Engineer: The target is the gamma subunit of a bacterial pyruvate/2-ketoisovalerate 2-oxoacid:acceptor oxidoreductase, or possibly one domain of it.

Target sequence: MIYKVLLAGDGGQGVQTIADLICRAAFKKGLEVTEIPNYGLEQRGGASLSFVQISDTKIGYPKFSCADLMLIISNQGRERSLAQKGANTQIIDIKDFKDELEAKKISSQNINIFFLKVLASFFEENGIFNKVDLEQVFEEKFGKKENWLEIKDIFNK

Starting 93-residue minibinder: SIPELKEELKEAKTDLDEATDIQEHTVDLLNGYRAQLNKEVKANGGETAKVAELKAFVKELEKQKKASEAIRKPYVDDYNRVKKKLEKAEAAQ

The predicted pose of the binder on its target:
Amino acid sequence: MIYKVLLAGDGGQGVQTIADLICRAAFKKGLEVTEIPNYGLEQRGGASLSFVQISDTKIGYPKFSCADLMLIISNQGRERSLAQKGANTQIIDIKDFKDELEAKKISSQNINIFFLKVLASFFEENGIFNKVDLEQVFEEKFGKKENWLEIKDIFNK
Amino acid sequence: SIPELKEELKEAKTDLDEATDIQEHTVDLLNGYRAQLNKEVKANGGETAKVAELKAFVKELEKQKKASEAIRKPYVDDYNRVKKKLEKAEAAQ
Repeated sequence: MIYKVLLAGDGGQGVQTIADLICRAAFKKGLEVTEIPNYGLEQRGGASLSFVQISDTKIGYPKFSCADLMLIISNQGRERSLAQKGANTQIIDIKDFKDELEAKKISSQNINIFFLKVLASFFEENGIFNKVDLEQVFEEKFGKKENWLEIKDIFNK
Repeated sequence: SIPELKEELKEAKTDLDEATDIQEHTVDLLNGYRAQLNKEVKANGGETAKVAELKAFVKELEKQKKASEAIRKPYVDDYNRVKKKLEKAEAAQ
């Protein structure tokens, strides 16, 4: 099974960080992964996409025409990802999380961490990796930063 | 003022570091696929289906590496511009 994940947002929202971490977590669990970024050419605020594939078998080509899962964290990301939306594509879209983001007091700079948690839960429910696996690679990436305890707290909300 | 320029430089540095991280990440992915491609060619020759697949990954990442370089350049220019302004202001003090 090849699980095709499209991550879509604005530059500066940490889309590539989300992609890197979920790929590292899946790879540590012995899965095959591919990760192909796609950047907008606008200076600041351009779109940032990542084409991620996760599989227990070999993966053939770097991009896909239809995603199994889309994470959308910006209006621009939503527009740029329409080409990969199929009838069975599951969509996690920031527009559907406004109440939860407000209730948990998630700032704009921490949106990527919140959705990393949402993805971790989704992948755990589907048996790809556990939240603990993702926390290990997350700590490897951010564990020496001054705001690590804040970041860790947001991930565990 | 010098305090304002210092804050502007800090912001420019943060933006530049983010663009640099993106570029370095893309280069790391590219190098990884190039290494896999070289290994496959040595083991099984240049005409396997896997070689064709790895070449597609390398080709796409080469394209994205160029895009990341283009994105980073204006952040370098902004950082250098603000740094020169601060150095001039401090020298005039």

How does the binder sit?

Analyst: It has no reliably predicted position on the target. All structures and binding outcomes here are computed, not measured. Each round is compared with the incumbent, the best design so far.

Engineer: Is E53H predicted to let the binder engage the target more strongly?

Analyst: No, about as strongly. Neither glutamate nor histidine at this second-helix position gives a dependable pose, so the starting design stays.

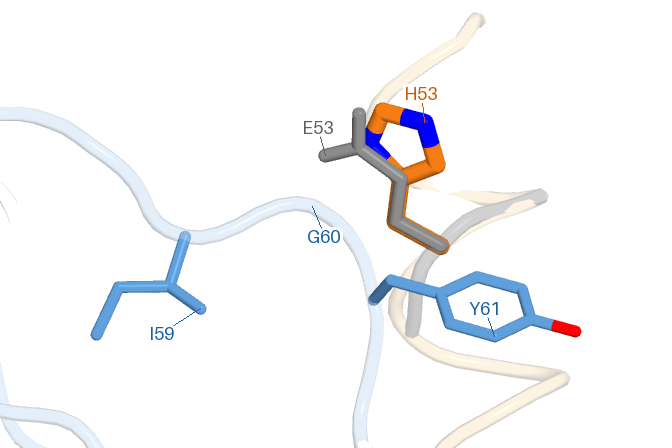
E53H near target Ile59, Gly60 and Tyr61, with the old side chain gray, the new one orange and target residues blue. Dashes in these pictures mark polar contacts in a single prediction; the discussion ignores those that don't recur across predictions.

Engineer: How does F57V with Y75R fare against the incumbent?

Analyst: Better in the prediction, and both carry forward. A pose emerges, with binder Val57 against target Ile36 and Pro62, while Arg75, also on the second helix, only grazes target Arg44. Compact valine may suit that nonpolar patch, though neither mutation is tested alone.

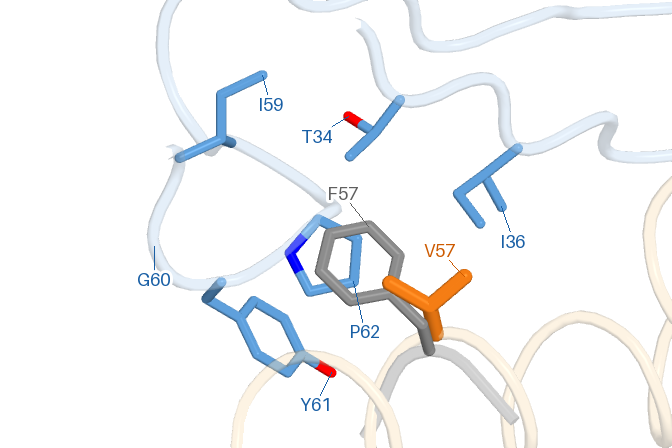
F57V among target Thr34, Ile36 and Pro62.

Engineer: Would E60K leave predicted binding unaffected?

Analyst: No, it drops. Binder Glu60 rests against target Ile36 and forms a salt bridge with target Lys63. With lysine the pose becomes uncertain, plausibly because like charges now face each other. Glu60 stays.

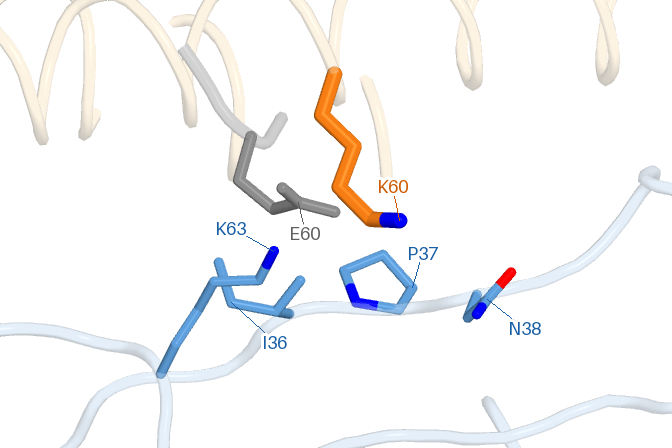
E60K beside target Ile36 and Lys63.

Engineer: Does E53H, on this incumbent, reduce predicted affinity?

Analyst: No, it raises it, and is kept. Binder Glu53 only leans on target Ile59 and Gly60, whereas histidine hydrogen-bonds to target Thr34 and the Gly60 backbone. Binder His25 also gains a bond to target Asp20, although binder Gln64 loses contacts with target Asn38 and Tyr39. The mutation that was neutral earlier probably needs an established pose to help.

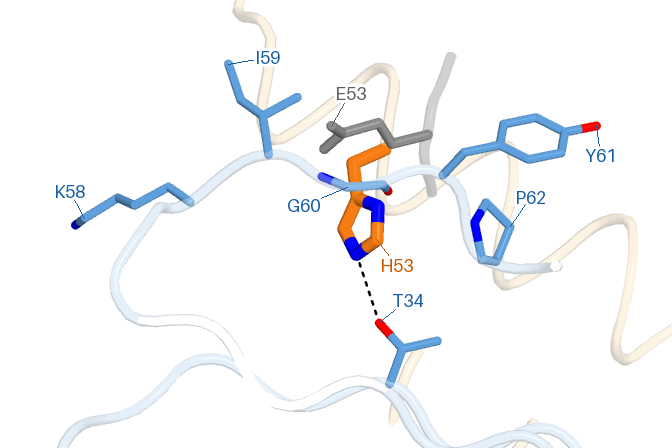
E53H near target Thr34, Ile59 and Gly60.

Engineer: Should L29V, Y33W and D78H together strengthen binding?

Analyst: No, predicted binding is far weaker, with no trustworthy pose. In the incumbent's first helix, Leu29 covers target Glu35 and Pro37, and Tyr33 hydrogen-bonds to the target backbone at Val33 and Glu35. Binder Asp78 pairs with target Arg44. The mutations remove bulk, a hydroxyl and a negative charge, and any could matter.

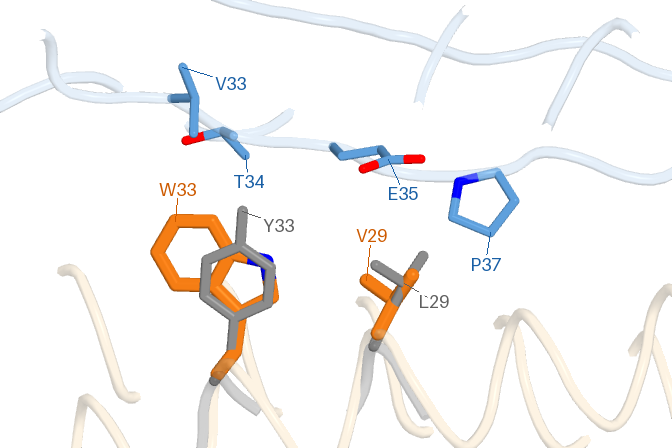
Y33W and L29V laid onto the earlier pose, by target Val33, Glu35 and Pro37.

Engineer: How do I22V, H25N and R75S compare?

Analyst: Far worse in the model, which cannot place the binder reliably. The incumbent's Ile22 touches target Tyr39, its His25 contacts target Gln16 and Asp20, and its Arg75 bonds to the target's Gln43 backbone. All three replacements are smaller and may fall short of these partners.

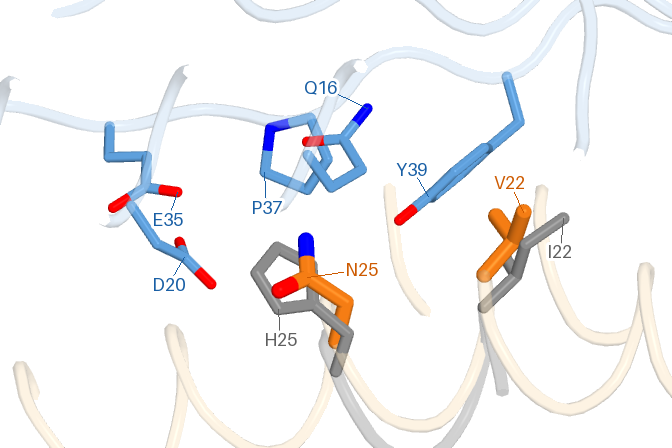
H25N and I22V laid onto the earlier pose, near target Gln16, Asp20 and Tyr39.

Engineer: Would L29N with I71L leave binding as it is?

Analyst: No, it is predicted to fall sharply, and the pose dissolves. Asparagine puts a polar group where binder Leu29 meets target Pro37, while leucine changes the branching where binder Ile71 meets target Tyr39. Their effects cannot be separated.

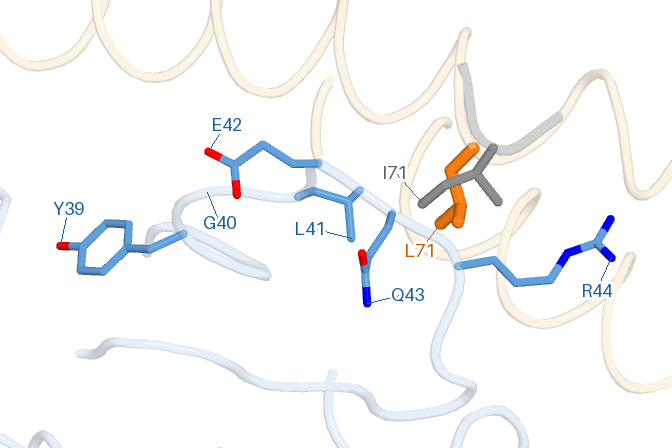
I71L near target Tyr39 and Leu41.

Engineer: Do E18N and A67I lower the expected affinity?

Analyst: No, they raise it, and both are kept. Binder Ala67 has no lasting contact, but isoleucine reaches target Tyr39 and Leu41, and binder Gln64 regains its backbone bond to Tyr39. Asn18 gives up glutamate's contacts with target Gly11 and Gly12, and His25 loses its Asp20 bond. Added hydrophobic burial may outweigh those losses.

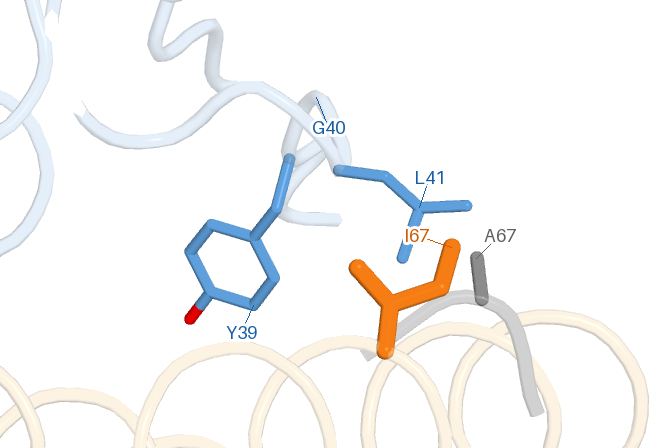
A67I beside target Tyr39 and Leu41.

Engineer: Will A56I, L61V and E69K make the binder engage more strongly?

Analyst: Yes, by prediction, giving a new incumbent. Binder Ile56 extends alanine's contact with target Pro62 to Tyr61, and His53 adds a bond to the target's Ile59 backbone. Binder Val61 only brushes the strand where leucine met target Ile36 and Pro37, Tyr33 loses one backbone bond, and position 69 stays clear of the target. Wider nonpolar coverage is a plausible, though unisolated, cause.

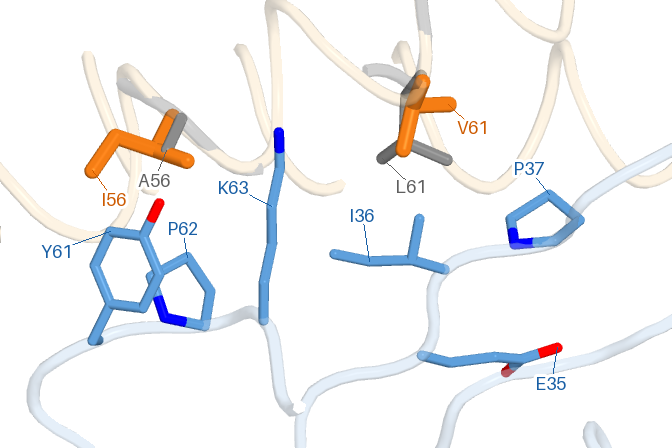
A56I and L61V near target Ile36, Pro37, Tyr61 and Pro62.

Engineer: How does the variant with T26A, L29F and S68A fare?

Analyst: Far worse, as modelled, with no settled pose. Binder Thr26 and Ser68 both touch target Tyr39, Thr26 through a hydrogen bond that alanine cannot make. Phenylalanine also adds bulk at binder position 29, so several explanations remain.

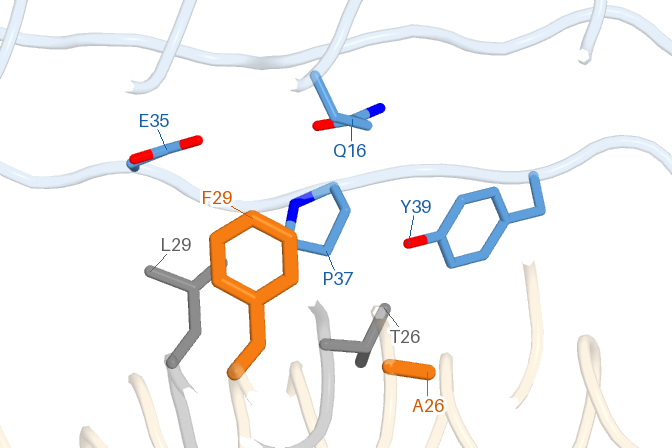
L29F and T26A near target Glu35, Pro37 and Tyr39.

Engineer: Is L29Y alone neutral for binding?

Analyst: No, predicted binding drops steeply. Tyrosine keeps leucine's contacts with target Glu35 and Pro37 and adds hydrogen bonds to target Gln16 and Glu35. But binder His25 loses its Asp20 contact and the bond it now makes to Glu35, and His53 loses its Gly60 bond. The larger ring seems to disturb the surrounding fit.

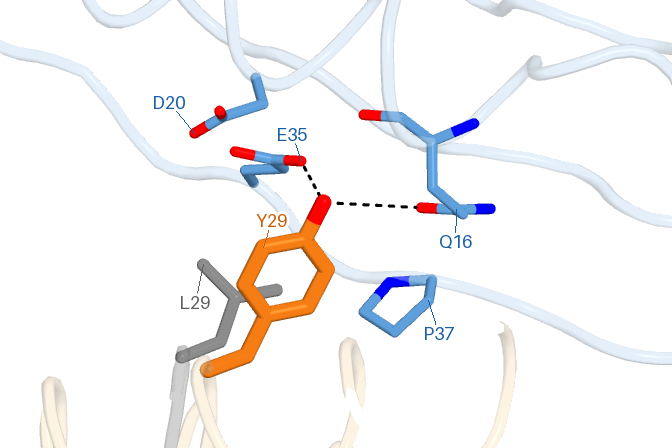
L29Y among target Gln16, Asp20, Glu35 and Pro37.

Engineer: Does V58I reduce affinity?

Analyst: No, the computed affinity rises, and Ile58 is kept. Neither residue at this second-helix position touches the target consistently, so the contacts do not explain the gain.

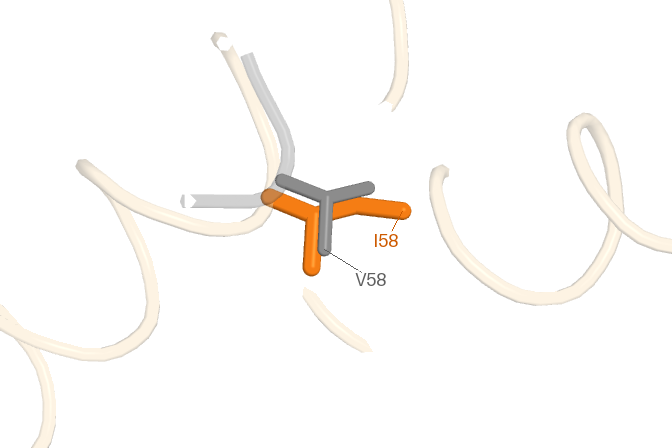
V58I, with no target residue close enough to draw.

Engineer: Will L29F with V61I tighten binding?

Analyst: No, it is predicted to be much weaker. Binder Phe29 still covers target Glu35 and Pro37, and Ile61 only skims that strand, but His25 loses target Gln16, Asp20 and Glu35. The resemblance to L29Y suggests that a ring here displaces His25.

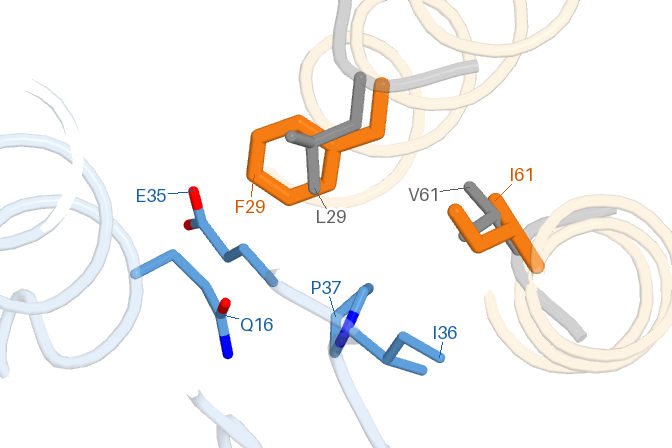
L29F and V61I near target Glu35, Ile36 and Pro37.

Engineer: How do T14S and E60R compare with the incumbent?

Analyst: Far worse in the prediction, with no dependable pose. Binder Thr14 has no steady contact, while arginine replaces the acid paired with target Lys63. As with E60K, charge reversal is the likely problem, though T14S may contribute.

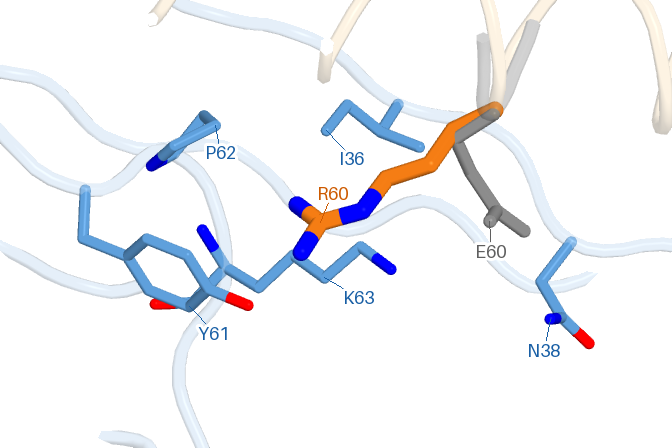
E60R laid onto the earlier pose, near target Ile36 and Lys63.

Engineer: Would H25Q with I56P leave binding unchanged?

Analyst: No, the modelled loss is large. Binder Gln25 merely grazes target Gln16 and Thr17, lacking histidine's bond to Glu35. Pro56 loses target Tyr61 and Pro62 and may distort the second helix. A new contact between binder Val57 and target Thr34 does not compensate.

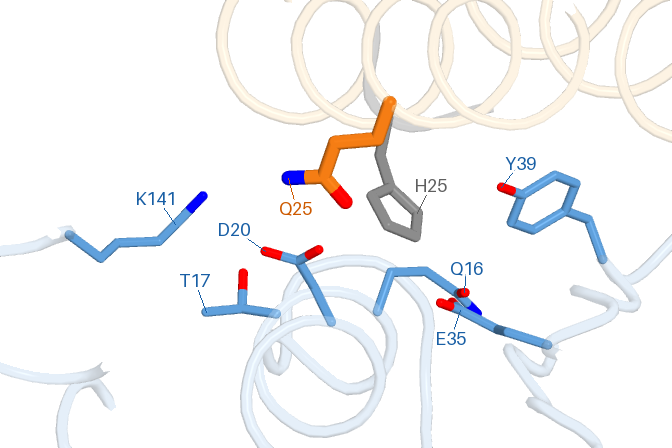
H25Q near target Gln16, Thr17, Asp20 and Glu35.

Engineer: Do I56F and S68N reduce affinity?

Analyst: Yes, the predicted affinity falls greatly, and the pose is no longer reliable. Both enlarge binder side chains already touching the target, Ile56 at Tyr61 and Pro62, and Ser68 at Tyr39. Either could cause crowding.

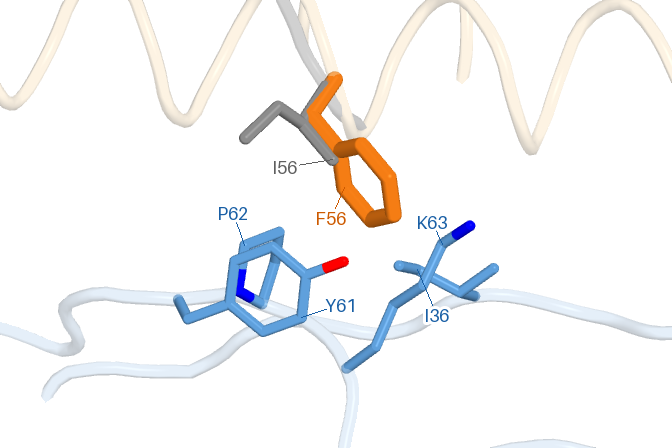
I56F laid onto the earlier pose, beside target Tyr61 and Pro62.

Engineer: Which design is best overall?

Analyst: The one carrying E18N, E53H, A56I, F57V, V58I, L61V, A67I, E69K and Y75R. It is predicted to bind far better than the start, with a confident interface.

Final sequence: SIPELKEELKEAKTDLDNATDIQEHTVDLLNGYRAQLNKEVKANGGETAKVAHLKIVIKEVEKQKKISKAIRKPRVDDYNRVKKKLEKAEAAQ

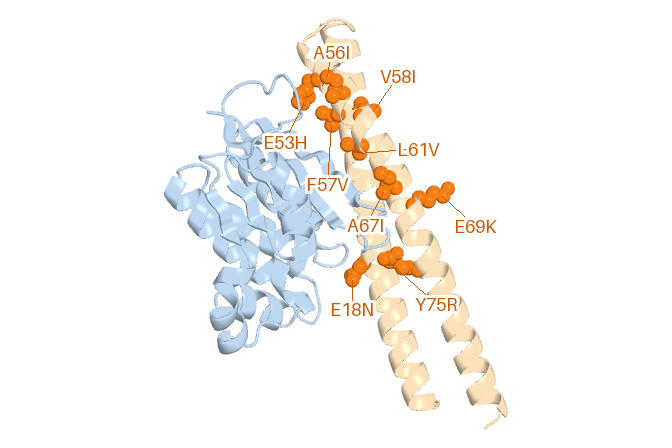
The final complex, target pale blue and binder pale orange, with side chains that differ from the start as orange spheres.

Engineer: What does this target want from a binder?

Analyst: The predictions favor two helices along the target strand from Thr34 to Tyr39, with medium-sized aliphatic side chains on its nonpolar patches. Binder Leu29 covers target Pro37, Ile56 and Val57 meet target Pro62 and its surroundings, and Ile22, Ile67 and Ile71 gather around target Tyr39.

They also favor well-placed polar partners: binder Glu60 for target Lys63, His53 for Thr34 and the Ile59–Gly60 backbone, His25 and Tyr33 for Glu35, and Thr26 and Gln64 for Tyr39.

The clearest things to avoid are a positive charge at binder position 60 and an aromatic ring at 29. Smaller residues at 29, replacements for His25, and proline or phenylalanine at 56 also look unfavorable, though only tested alongside other mutations.